Residue swaps in a minibinder against a Clostridium DUF1540 protein

The target was a DUF1540 domain-containing protein from Clostridium.

Target sequence: MALGLMNVEKQNVQVSLANNNMTGLMCSVTSCAFNKENKCCNNSICVGGKLASQSSNTYCSSFQEAKFLVSLNENGKNSVYIECEAENCIHNKDGECSAENIIISSENINEYNDTMCGSFEVSIIK

Starting minibinder sequence: SALAQALQARVRKRRRALRKKRGKDPEKFGELTLILNRAAEAVEQGDVAEVFRLFEEFERIMAQ

A model of the two together, with the target as the first chain:
């Protein structure tokens, strides 16, 4: 059935193993319904902040306040697929995160649920 | 596998569509997110029938 790209898989197994689509994630946003012991229960998240120039301009688009969900019976993941809209970040490669590991955190200064990518690094190269 | 990669891409496409509705119905957004998480797991388990069942469930709820 799925015979299409098997030659690509034979030759490029290391691409999959190089975590082309998976990044290690530690998330300290304990107010998120998907947070389990500083891991995310989602298989994929998106970091927003298209015009971001610093970490605080980014956010996790997958954030969900715990009060809007029933109890989850999901396991936290060590790594997730990360789409990233923060085009100014050096780790952003074609809308995907190329970092091996990132941290998602929240500054508890405001009452709303601010999230941010603590691993954002602005690119000044054009 | 190529099939698993293609199915994961279909899951991601649905995640992008769901993001466009963020904030409009938080409970529905959370429910649909969980369905897609389960679909991604089914892809990794090779359970193609479950993937498409979950896609159908996703589309049904999205249409509500």
């Amino acid at each position: 059935m799925a015979l299409g790209l098997m030659n690509v898989e034979k030759q490029n197994v290391q691409v999959s193993l190089a975590n082309n689509n998976m990044t290690g994630l530690m998330c300290s946003v304990t107010s998120c319904a998907f947070n389990k012991e500083n891991k995310c229960c989602n298989n994929s998240i998106c970091v927003g902040g298209k015009l971001a120039s610093q970490s605080s301009n980014t956010y996790c688009s997958s954030f969900q306040e715990a009060k809007f969900l029933v109890s989850l019976n999901e396991n936290g993941k060590n790594s997730v697929y990360i789409e990233c809209e923060a085009e100014n970040c050096i780790h952003n490669k074609d809308g995907e995160c190329s970092a091996e590991n990132i941290i998602i955190s929240s500054e508890n200064i405001n009452e709303y649920n601010d999230t941010m990518c603590g691993s954002f690094e602005v690119s000044i190269i054009k | 596998s190529a099939l698993a990669q293609a199915l994961q891409a279909r899951v991601r496409k649905r995640r992008r569509a769901l993001r466009k509705k963020r904030g409009k119905d938080p409970e529905k957004f959370g429910e649909l997110t969980l369905i897609l998480n389960r679909a991604a797991e089914a892809v990794e388990q090779g359970d193609v029938a479950e993937v498409f069942r979950l896609f159908e469930e996703f589309e049904r709820i999205m249409a509500q």

Nothing here was tested at the bench; the structures and the outcomes are all computed predictions.

When F29Y/T33V was introduced into the starting design, what we saw was looser predicted binding. Both swaps lay in helix 2 of the binder, one adding a hydroxyl to an aromatic ring and the other trading a hydroxyl for a methyl group. Neither the start nor the variant could be placed reliably on the target, so there were no trustworthy contacts to explain the difference. The starting design remained the parent, the sequence on which the next variant was built.

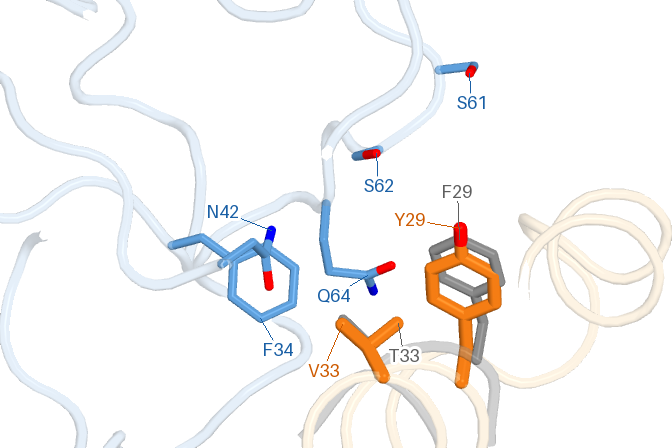
The F29Y/T33V swaps near target F34, N42, S61, S62 and Q64, with old side chains in gray, new ones in orange and target residues in blue. Here and below, any dashes link polar atoms that lie close in one sampled model; the discussion ignores those that don't recur across predictions.

P26S/I61K was a probable improvement on the target. The binder now settled into a definite position, with its S26 in helix 2 making a backbone hydrogen bond to target Q64 and resting against target F68. Binder K61, in helix 3, found no lasting partner. Removing a rigid proline may have helped helix 2 fit, but the swaps came together and neither could take the credit alone. Both were carried forward.

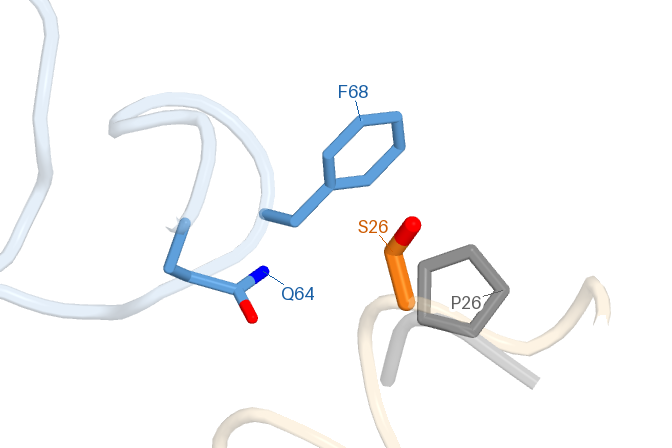
P26S beside target Q64 and F68, with the old binder superimposed on the new pose.

Binding-wise, the A40L variant was predicted to be impaired. The alanine, in helix 2, had only grazed target N43, and with leucine in its place the binder no longer docked convincingly. There may have been too little room for a larger side chain. The parent kept its alanine.

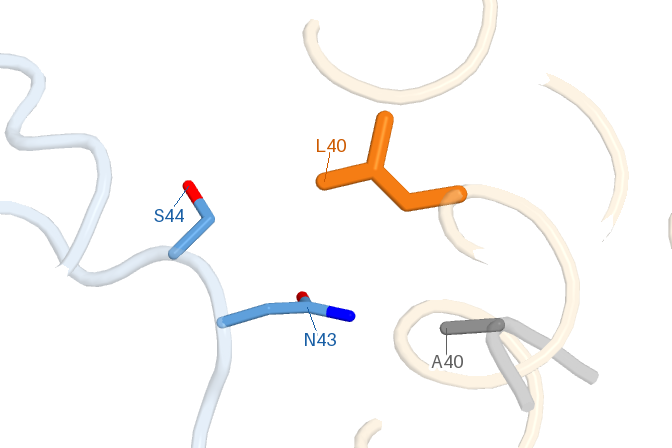
A40L with target N43 and S44.

With E41D, what we saw was far tighter predicted binding. The glutamate in helix 2 had formed a salt bridge with target K77. Aspartate, shorter by a methylene, preserved that bridge, although it also sat near the like charge of target E74. A less flexible side chain may have held the lysine at a lower entropic cost, but the contacts did not account for so large a gain. This variant became the parent.

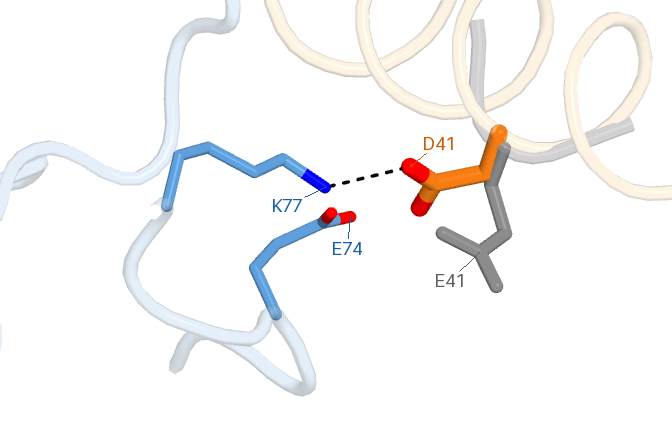
E41D with target E74 and K77.

L18A came out as a probable improvement. Neither leucine nor alanine at this helix 1 position made a persistent contact with the target, and elsewhere binder S26 stopped leaning on target F68. The benefit was presumably indirect, perhaps through the way the binder's helices sat against each other. The swap joined P26S, E41D and I61K in the parent.

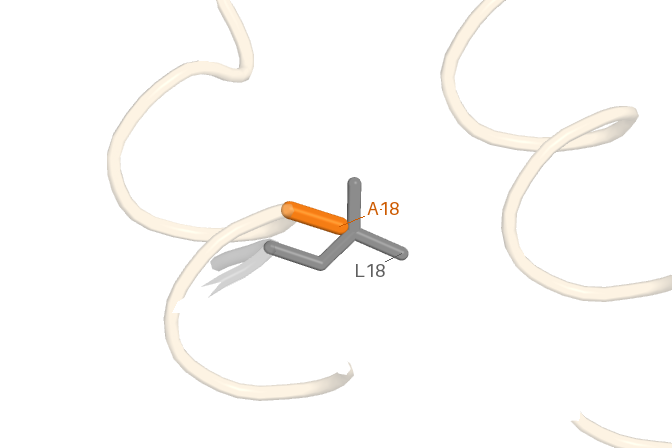
L18A on the binder, with no target residue near enough to be drawn.

In modelled binding, the R19N/E31I variant was severely impaired. Binder R19 in helix 1 had lain against target C46 and S61 while forming a salt bridge with target E83, and binder E31 in helix 2 had rested on target F68. After the swaps there was no dependable binding arrangement. Asparagine has neither the reach nor the charge of arginine, which made R19N a natural suspect, though its effect could not be separated from that of E31I. Neither was kept.

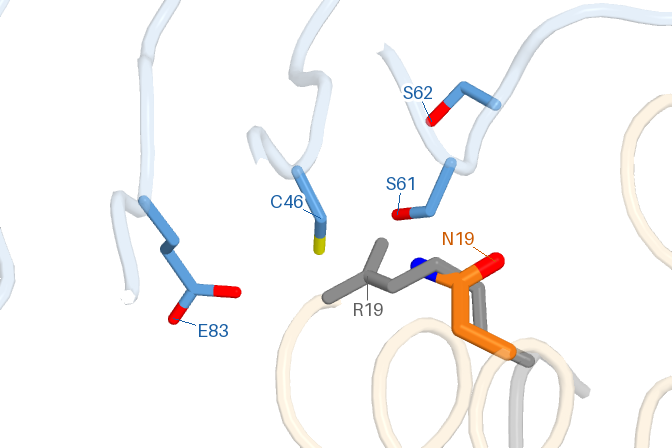
R19N among target C46, S61, S62 and E83.

On introducing Q5N, we saw predicted binding hold steady. The glutamine, early in helix 1, had touched target L17, whereas the shorter asparagine had no consistent partner. That contact apparently contributed little, and the parent stayed as it was.

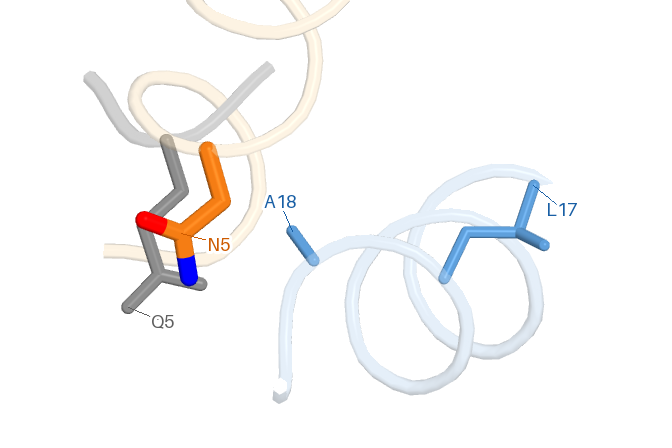
Q5N near target L17 and A18.

S26P/D41E, which restored two starting residues in helix 2, was a probable impairment. In the parent, binder S26 now hydrogen-bonded to target Q64 through its side chain as well as its backbone. Proline kept only the backbone bond and lay against target F68, while glutamate at binder position 41 merely brushed target K77, where aspartate had made a salt bridge. The binder shifted, its G30 losing a backbone hydrogen bond to target Q64 and its L34 leaving target F34 and E74 for L69. The result agreed with the earlier gain from E41D, without showing how much each reversal cost. The parent retained S26 and D41.

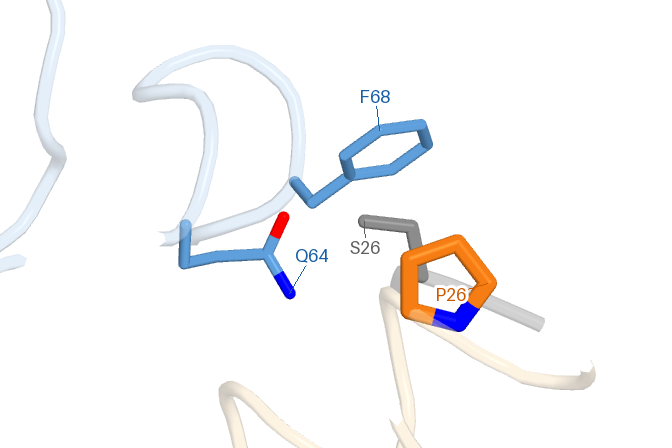
S26P with target Q64 and F68.

As for binding, the R16E variant was computed to be impaired. Binder R16 in helix 1 had formed a salt bridge with target E83, and the glutamate made no stable contact at all. Binder R19 also lost its bridge to E83, and fresh packing by binder R12, R22 and S26 did not make up the difference. The likely cause was the loss of charge pairing around that target carboxylate. The swap was dropped.

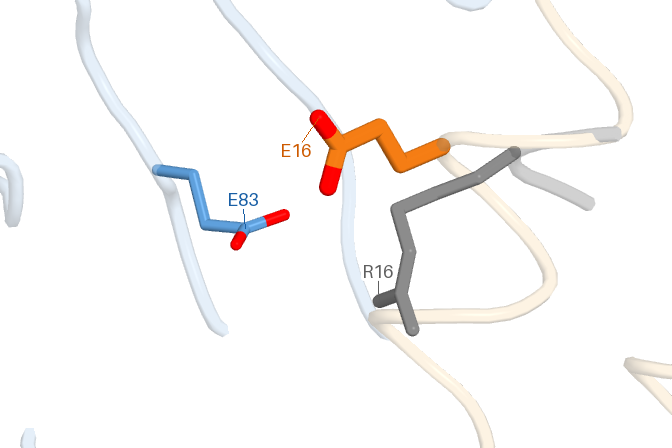
R16E and target E83.

When R15W went in, the model gave much looser binding. The arginine in helix 1 had hydrogen-bonded to target N43 and lain against S44. Tryptophan spread across target S44, I45, C46 and E83, but gave up the hydrogen bond, and the binder moved. Binder Q8 lost its own bond to target N43, and binder R12 and R19 came away from target S44 and S61, respectively. New contacts, including a bond from binder N37 to the backbone of target N43, did not compensate. The bulky ring seemed to gain its packing at the expense of its neighbours, and R15 stayed.

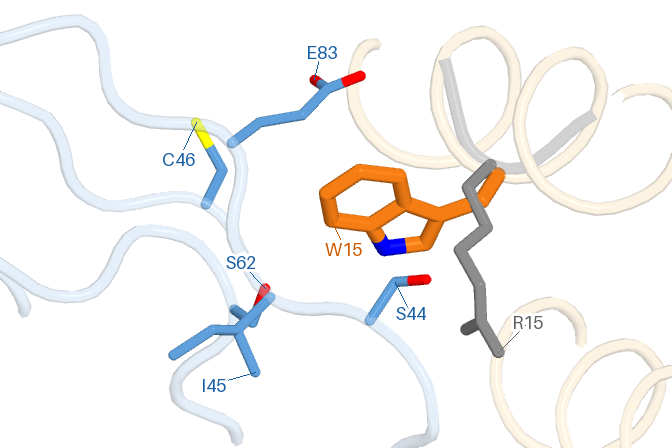
R15W with target S44, I45, C46, S62 and E83, the old binder overlaid on the new pose.

Q5V was a probable wash against the target. Valine touched target A18 where glutamine had touched L17, and the binder shifted, bringing its L34 onto target L69. Taken with Q5N, this suggested that binder position 5 was tolerant of both polar and nonpolar side chains. The parent was unchanged.

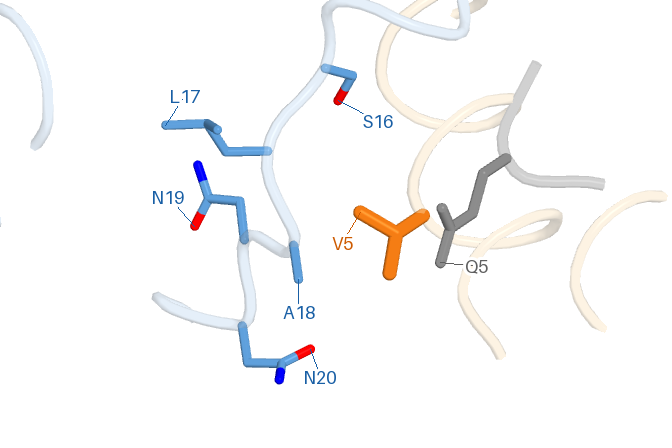
Q5V alongside target S16, L17, A18, N19 and N20.

For predicted binding, the R22Y variant was badly impaired. From the loop between helices 1 and 2, binder R22 had hydrogen-bonded to the backbone of target S61 and F63. With tyrosine, the model could no longer place the binder with any certainty. A guanidinium group on a flexible arm can donate to several backbone carbonyls at once, and a stiff phenol probably could not substitute. The arginine was retained.

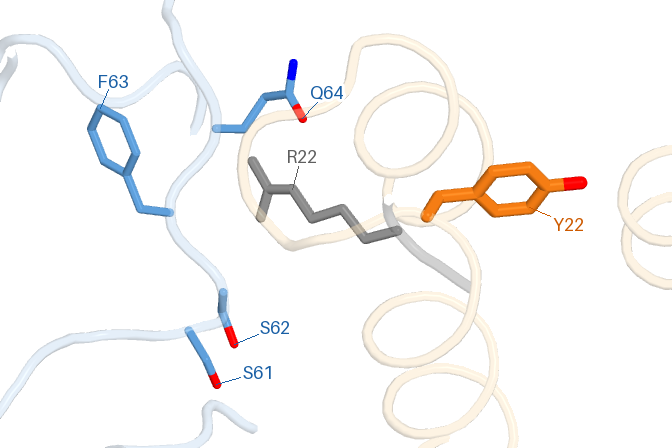
R22Y with target S61, S62, F63 and Q64, the variant superimposed on the parent's pose.

Introducing F29S gave far looser binding in the prediction. The phenylalanine in helix 2 had sat against target S62, whereas serine only skimmed Q64, and neighbouring binder G30 lost its backbone bond to that glutamine. Binder L7 picked up target V13, and binder R10 and R14 met target E9, without rescuing the variant. The ring probably helped seat helix 2 on this target loop, and the parent kept it.

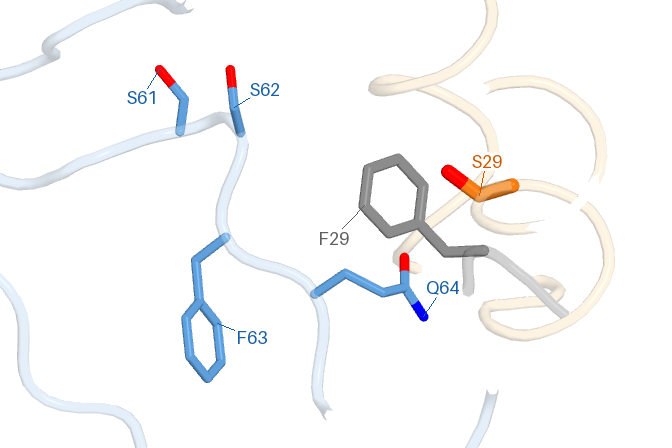
F29S beside target S61, S62, F63 and Q64.

A40Y was a probable impairment, and a large one. Tyrosine made fuller contact with target N43 than alanine had, but binder Q8 lost its hydrogen bond to that residue, binder L34 left target E74, and the salt bridge from binder D41 to target K77 broke. As with leucine earlier, the simplest reading was that bulk at this helix 2 position crowded out more useful interactions. Alanine stayed.

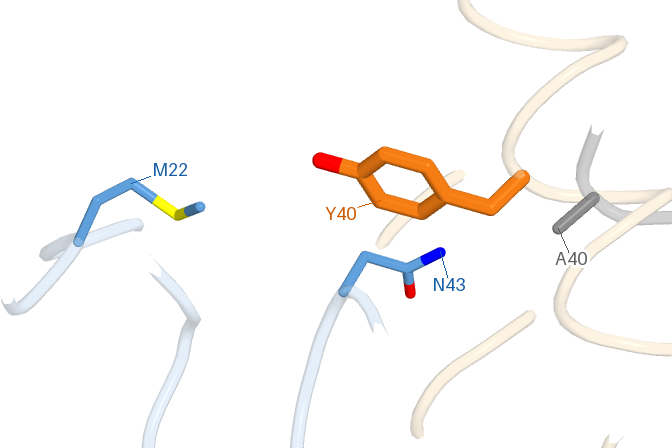
A40Y with target M22 and N43.

Binding-wise, the S26Y variant was predicted to be greatly impaired. Tyrosine preserved the backbone hydrogen bond to target Q64 and leaned on target F68, but the side-chain bond to Q64 disappeared and the binder changed position. Proline had made the same trade, so a small hydrogen-bonding side chain appeared to be worth more here than contact with F68. The swap was not taken up.

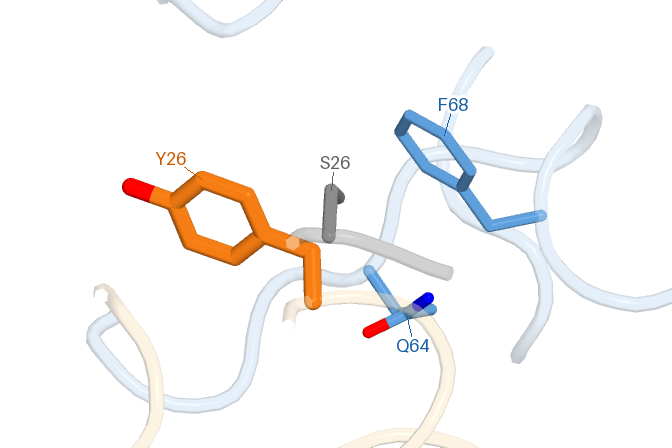
S26Y next to target Q64 and F68.

With E27W/T33V, what we saw was much looser modelled binding. Binder E27 in helix 2 had scarcely reached target Q64 and F68, while tryptophan covered the hydrophobic run of target F68, L69 and V70. Valine at binder position 33 touched target F34, as threonine had. Helix 1 gained contacts, but binder F29 came off target S62, binder G30 lost its bond to target Q64, and binder L34 left target F34. The tryptophan may have pried helix 2 from its seat, although T33V had also been part of an earlier losing pair and could not be cleared. Both swaps were discarded.

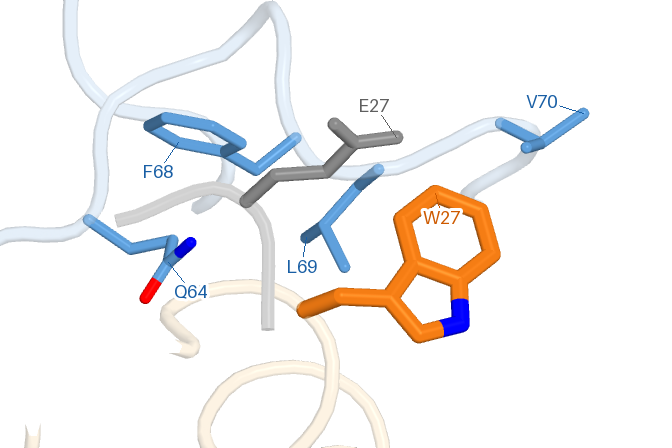
E27W with target Q64, F68, L69 and V70.

R16K was a probable impairment on the target. Lysine preserved the positive charge, yet it did not hold the salt bridge to target E83 or any other regular contact, and added packing by binder R22, S26 and L34 did not offset this. Since both glutamate and lysine fell short, the position seemed to need the reach and hydrogen-bonding geometry of arginine as well as its charge. The parent kept R16.

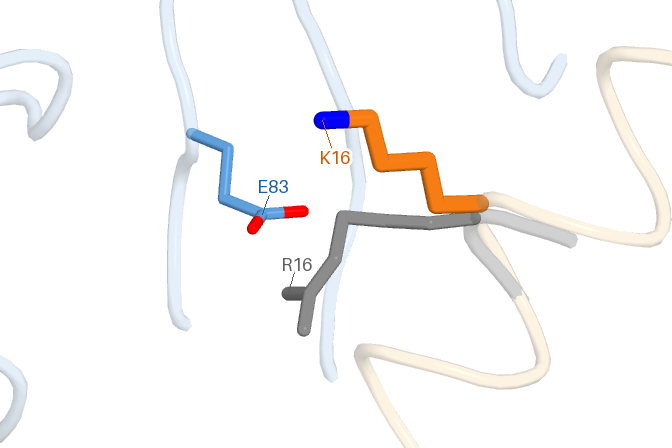
R16K and target E83.

The best design overall was therefore L18A/P26S/E41D/I61K. It was predicted to bind far better than the start, and its interface was modelled with confidence.

Final minibinder sequence: SALAQALQARVRKRRRAARKKRGKDSEKFGELTLILNRAADAVEQGDVAEVFRLFEEFERKMAQ

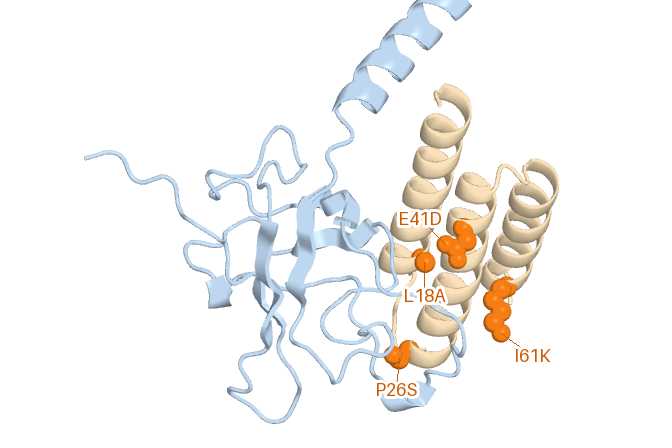
The whole final complex, with the target in pale blue, the binder in pale orange and the side chains that differ from the start as orange spheres.

What the predictions favored against this target was, first, an arginine-rich face on helix 1 and the following loop. Binder Q8 and R15 hydrogen-bonded to target N43, binder R12 lay on target S44 and Y81, binder R16 and R19 paired with target E83, and binder R22 held the backbone of target S61 and F63. Long hydrogen-bond donors suited this surface, and at position 16 even lysine was no substitute.

On helix 2, they favored small residues, S26 and G30, bonded to target Q64, with the ring of binder F29 on target S62. Binder E31, T33 and L34 together covered target F34 and F68, and binder N37 bonded to target N42 and E74, though none of these binder positions was varied alone. Further along, the preference was for alanine at binder position 40 and a short acid at 41, facing target K77. Binder position 5 was forgiving, and binder A18 and K61 were carried along without steady contacts of their own.

The predictions argued against removing the interface arginines or the F29 ring, and against adding bulk at binder positions 15, 26 and 40, and possibly 27. Large aromatics there made more local contact, but each such variant lost hydrogen bonds or a salt bridge and was expected to bind much more weakly.